User: The target is a toxin from Rhodospirillales.

Target sequence: MCKRLRVSAPAKADLAHIGDHTRRVWGAAQKHKYLGLIKDKFNALRRMPGLGASRNDIAAGLRALMAERHIIFYRETQTELEIVRVLHGNMDVEALREGVLSVEL

Starting binder sequence: MFEKILKELERLIKEAEKMVRAGDRLSSEYSKLVDKIAKLIDAFEEEMKKGKVSKKEQREFQRLMDKLKKIFSKQ

Expert: All structures and binding effects here come from computation, not measurement.

User: I'm tempted to drop the binder mutation Leu26Lys from the panel. Would that mean missing a better binder?

Expert: No, drop it; predicted binding declines. Leu26, in a loop, rests against target Ala64, whereas the lysine design has no reliable pose. A charged side chain probably suits this nonpolar spot poorly.

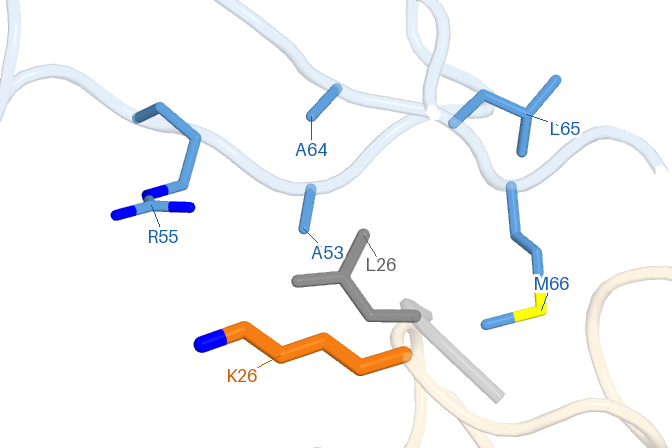
Leu26Lys near target Ala64, Leu65 and Met66, with the old side chain gray, the new one orange and target residues blue. In every panel, a dashed line is a polar contact in that particular model; the discussion ignores those that don't recur across predictions.

User: Would Val34Arg be considered an affinity-maturing change?

Expert: No, it sharply erodes predicted affinity. Val34, on helix 2, fits against target Lys41 and Leu51. Arginine leaves the binding mode uncertain, perhaps because it brings bulk and positive charge beside that lysine.

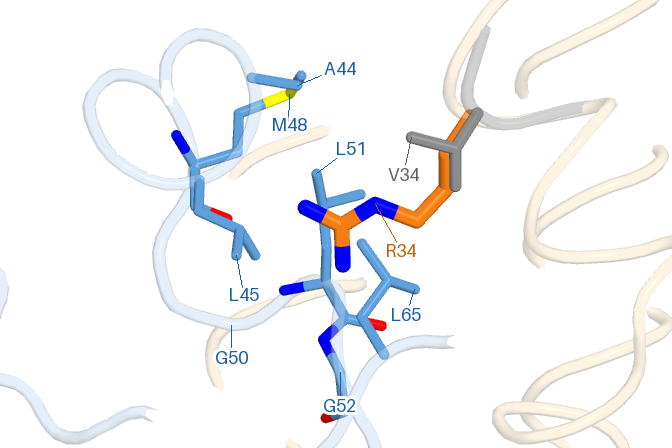
Val34Arg laid onto the earlier design's pose, near target Met48, Leu51 and Leu65.

User: Would Ser28Gln + Gln75Asn outcompete the running best for the target?

Expert: Yes, it is predicted to, and it becomes the running best. On helix 2, Ser28 only grazes target Met66; the longer glutamine lies against it and hydrogen-bonds to the target's Glu68 backbone. At the binder's tail, Asn75 brushes target Arg63, as glutamine does, and also Gly50. Gln28 looks the likelier contributor, but neither mutation is tested alone.

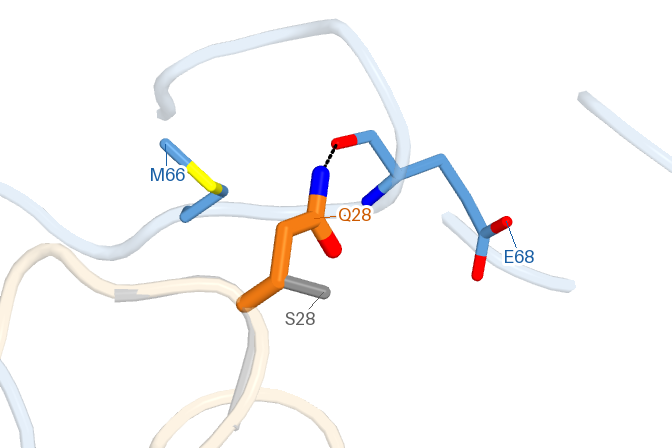
Ser28Gln with target Met66 and Glu68.

User: Does Asp42Phe undermine what the running best already does well?

Expert: No, it builds on it, with a large predicted gain that carries forward. Position 42, on helix 2, trades a salt bridge with target Arg47 for packing against Arg47 and Asn43. The ring probably buries more surface, while binder Glu45 still pairs with the arginine's charge.

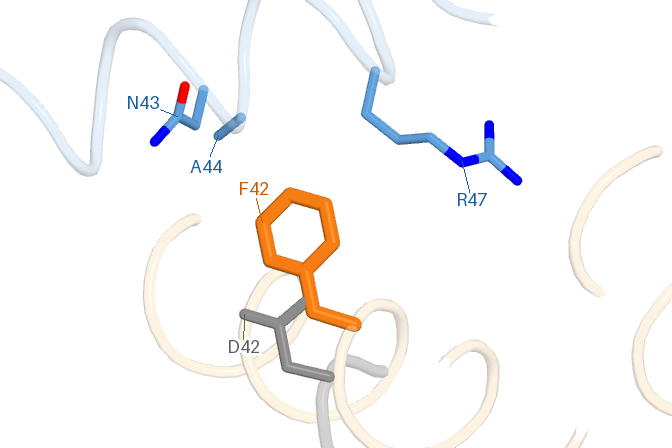
Asp42Phe with target Asn43, Ala44 and Arg47.

User: Should Arg25Ala + Leu68Phe go into the affinity-maturation round?

Expert: No; it seems to weaken modelled binding severely. The binder's loop residue Arg25 hydrogen-bonds to the backbone of target Gly50 and Gly52 and lies along Gly52 and Ala53. Alanine keeps only the Ala53 contact. On helix 3, Phe68 meets target Met48 as leucine does, but binder Phe42 loses its packing. Either mutation could be responsible.

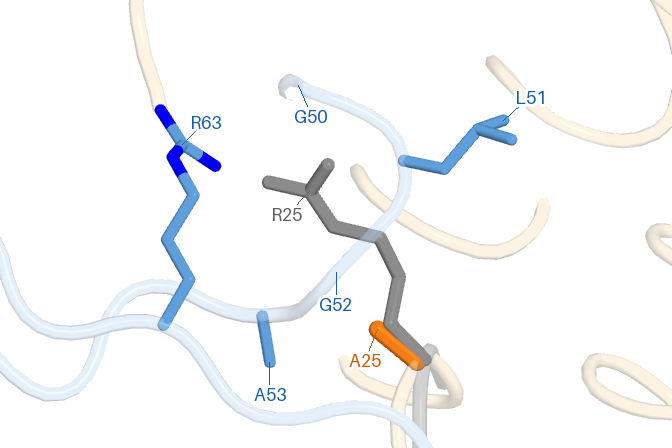
Arg25Ala with target Gly50, Gly52 and Ala53.

User: Describe the change in predicted affinity resulting from Leu26Ala + Val34Ile.

Expert: Predicted affinity falls steeply. Ala26 gives up target Ala64 and merely skims Met66. Ile34 keeps target Leu51 but loses valine's contacts with Lys41 and Leu65. One side chain may be too short and the other too bulky, though their effects can't be separated.

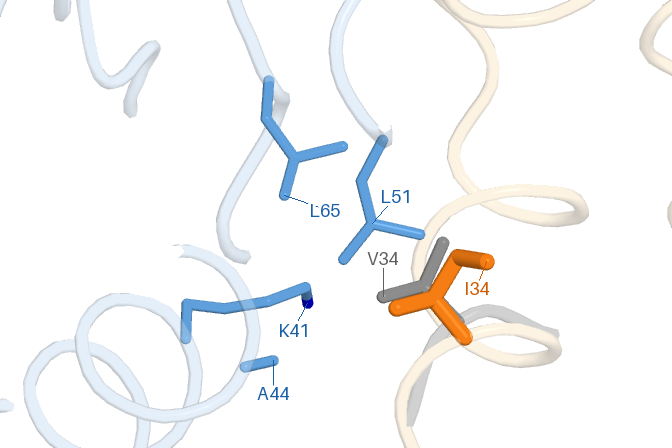
Val34Ile with target Lys41, Leu51 and Leu65.

User: If I drop Phe42Tyr + Phe72Pro, would I miss a better binder?

Expert: No; expected binding declines greatly. Tyr42 keeps target Arg47 but loses Asn43. On helix 3, Phe72 covers target Gly50 and Leu51, while proline makes no lasting contact and may distort the helix. With that alongside, tyrosine can't be judged separately.

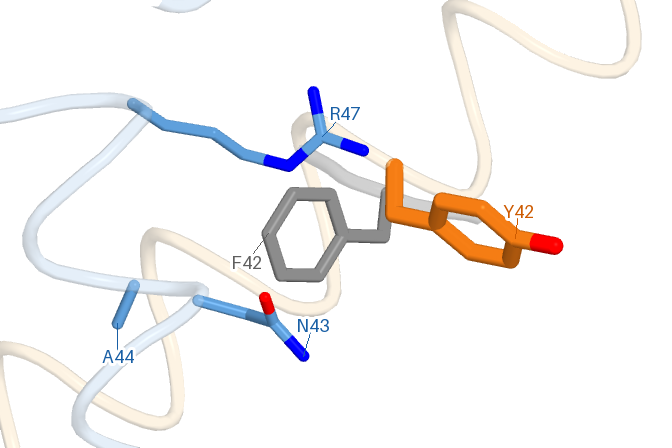
Phe42Tyr with target Asn43, Ala44 and Arg47.

User: Would Leu68Ile count as affinity-maturing?

Expert: No, it erodes predicted affinity. Both side chains reach target Met48, but binder Ile41 loses contact with target Arg47. Isoleucine branches nearer the backbone, which may disturb the neighboring packing.

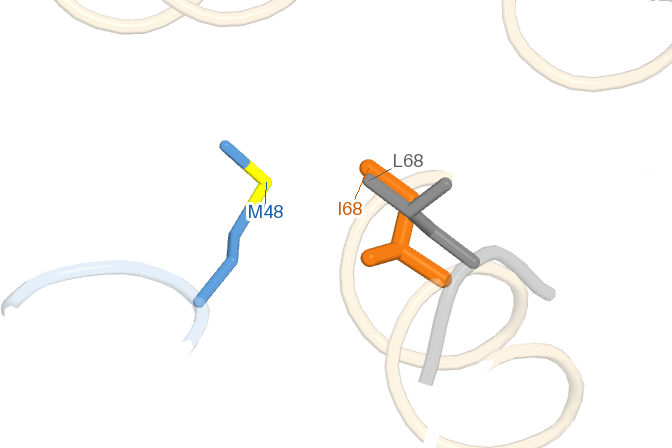
Leu68Ile with target Met48.

User: Would Arg25Tyr + Leu68Asn outcompete the running best?

Expert: No, it is predicted to lose badly, and no dependable pose emerges. Tyrosine probably can't reproduce arginine's hydrogen bonds to the target's Gly50 and Gly52, and asparagine puts a polar group where leucine meets target Met48. Either could be costly.

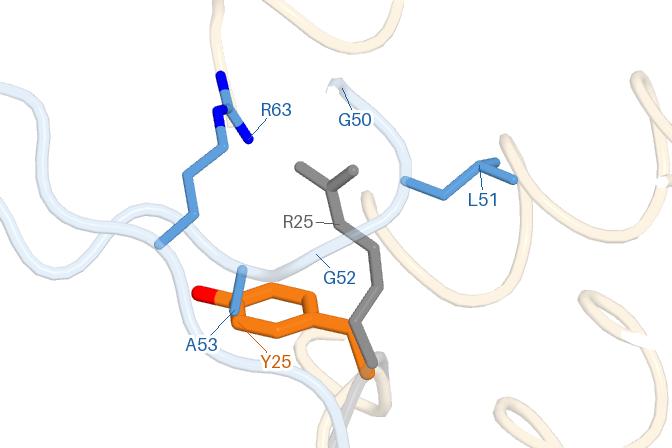
Arg25Tyr with target Gly50, Gly52 and Arg63.

User: Does Ile41Met undermine what the running best does well?

Expert: Yes, it undermines predicted binding. Binder Ile41, on helix 2, spans target Arg47 and Met48. In this design methionine holds only Arg47, and the missing nonpolar contact may explain the decline.

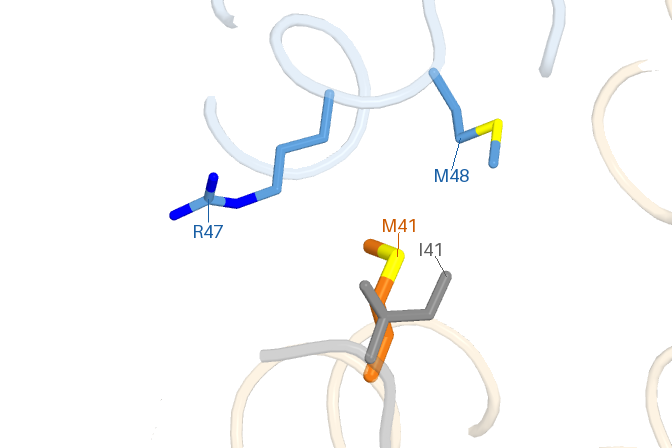
Ile41Met with target Arg47 and Met48.

User: Should Lys18Arg + Phe72His go into the maturation round?

Expert: No; predicted binding drops heavily. Position 18, on helix 1, has no stable target contact with either residue. His72 keeps target Gly50 but loses Leu51, and binder Arg25, Ile41 and Phe42 also shed contacts. The smaller, more polar ring is the likelier cause, though it isn't isolated.

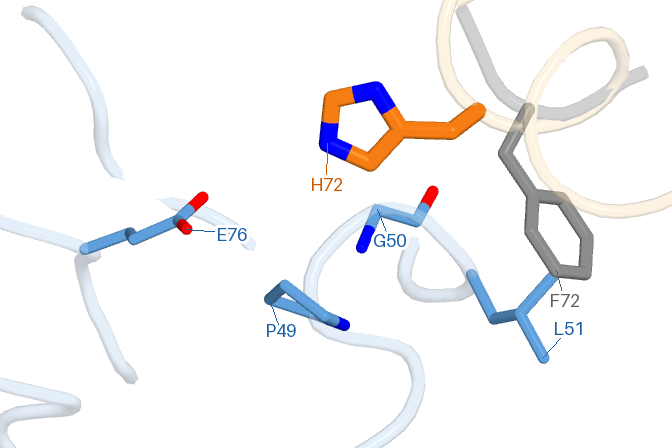
Phe72His with target Gly50 and Leu51.

User: How does predicted affinity change with Arg25Gly + Gln28Leu?

Expert: Predicted affinity falls. Gly25 loses arginine's hydrogen bonds and hardly reaches target Ala53. Leu28 still lies against target Met66, but its side chain can't bond to the Glu68 backbone. New contacts elsewhere, including a hydrogen bond from binder Asn75 to the target's Leu51 backbone, apparently don't compensate.

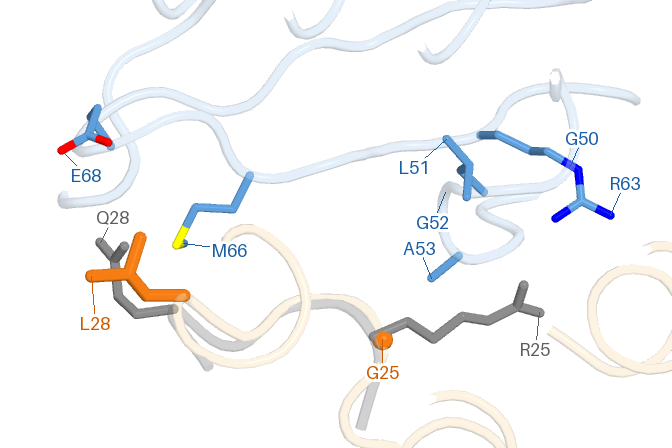
Arg25Gly + Gln28Leu with target Gly50, Gly52, Ala53, Met66 and Glu68.

User: I'm tempted to drop Ser27Thr + Glu45Asp. Would that mean missing a better binder?

Expert: Yes, keep it; it is predicted to bind better and becomes the running best. Loop position 27 still only grazes target Met66, and Asp45, on helix 2, preserves the salt bridge with target Arg47. Elsewhere, binder Leu26 gains target Leu65, and binder Phe42 gains target Ala44. The binder may sit more snugly, but the mutated residues' own contacts don't explain the gain.

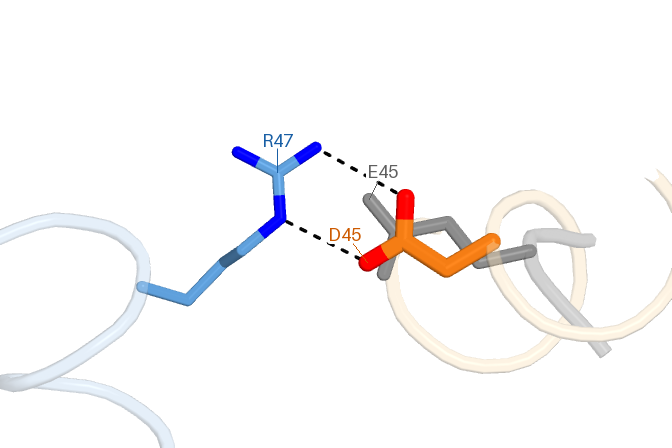
Glu45Asp with target Arg47.

User: Would Ser31Phe be an affinity-maturing change?

Expert: No, it erodes predicted affinity drastically. Ser31, on helix 2, nestles against target Met66 and hydrogen-bonds to its backbone and to target Lys41. Phenylalanine lacks the hydroxyl and is probably too large; the design has no trustworthy pose.

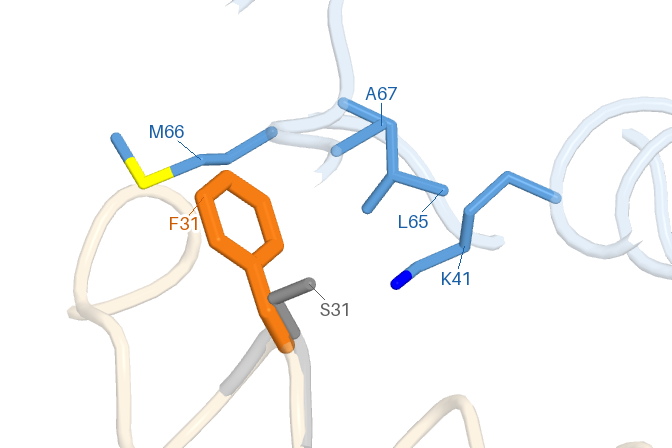
Ser31Phe laid onto the earlier design's pose, near target Lys41 and Met66.

User: Would Leu26Met + Ala38Val outcompete the running best?

Expert: No, it is expected to lose. Met26 keeps target Ala64 and exchanges Leu65 for Ala53 and Ile71. On helix 2, Ala38 lightly touches target Ala44 and Met48, while valine presses on Ala44. Binder Val34 loses target Leu65, and binder Ile37 and Ile41 lose Met48, suggesting that the extra bulk nudges the helix away.

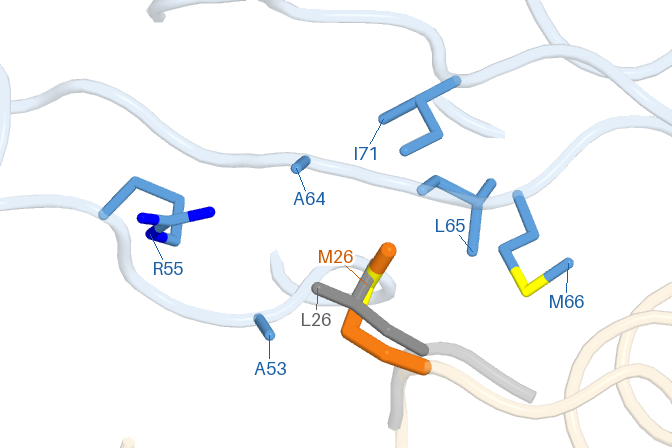
Leu26Met with target Ala53, Ala64, Leu65 and Ile71.

User: Does Leu26Met + Ile41Met undermine the running best?

Expert: No, it keeps pace in the predictions, though the running best stays. Met26 makes the same exchange, and this time binder Met41 holds both target Arg47 and Met48. Binder Ile37 loses Met48, while binder Lys69 and Phe72 gain it. Methionine's fit at 41 may therefore depend on its surroundings.

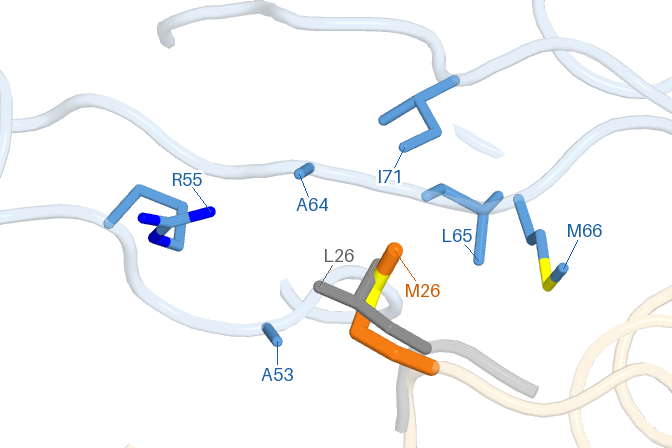
Leu26Met with target Ala53, Ala64 and Ile71.

User: Should Glu3Arg + Ala38Val go into the maturation round?

Expert: No; it seems to cut modelled binding sharply. Position 3, on helix 1, stays clear of the target either way. Val38 again presses on target Ala44, while binder Val34 loses target Lys41 and Leu65, and binder Ile37 loses Met48. The recurring losses suggest crowding by valine, although the charge reversal may contribute.

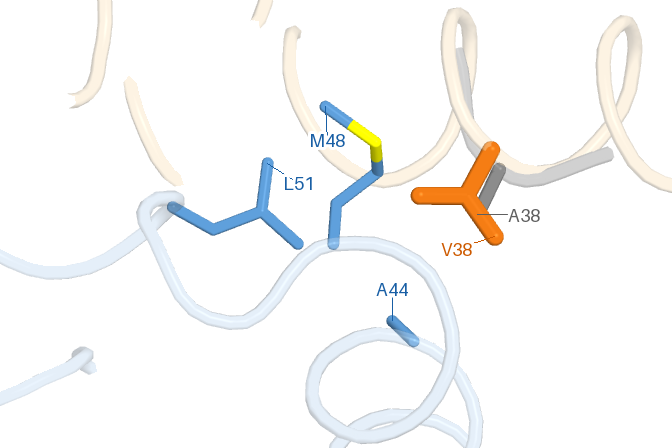
Ala38Val with target Ala44, Met48 and Leu51.

User: Which design is best overall?

Expert: The one carrying Ser27Thr + Ser28Gln + Asp42Phe + Glu45Asp + Gln75Asn. It has a confidently modelled interface and is predicted to bind far better than the start.

Final sequence: MFEKILKELERLIKEAEKMVRAGDRLTQEYSKLVDKIAKLIFAFDEEMKKGKVSKKEQREFQRLMDKLKKIFSKN

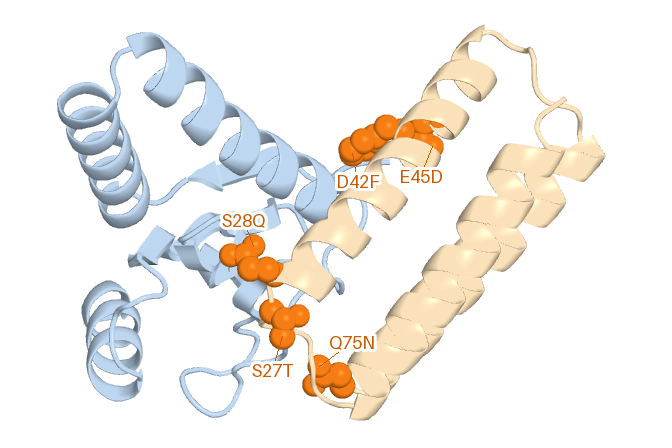
The final complex, with the target pale blue, the binder pale orange and side chains that differ from the start as orange spheres.

User: What does this target want from a binder?

Expert: The predictions favor nonpolar side chains over the target's Met48, Leu51, Ala64 and Leu65, supplied by binder Leu26, Tyr30, Val34, Ile37, Ile41, Met65, Leu68 and Phe72. Shape seems to matter, since even Leu68Ile lowers predicted binding.

Around that patch, they favor hydrogen bonds to the target's backbone, from binder Arg25, Gln28, Tyr30, Ser31 and Asn75. Binder Asp35 pairs with target Lys41, while target Arg47 is best served by an aromatic ring at binder position 42 and an acid at 45.

They disfavor positive charge at binder positions 26 and 34, bulk at 31 and probably 38, and polar residues at 68. Designs replacing Arg25 or Phe72 also fare worse, though each carries another mutation that may share the blame.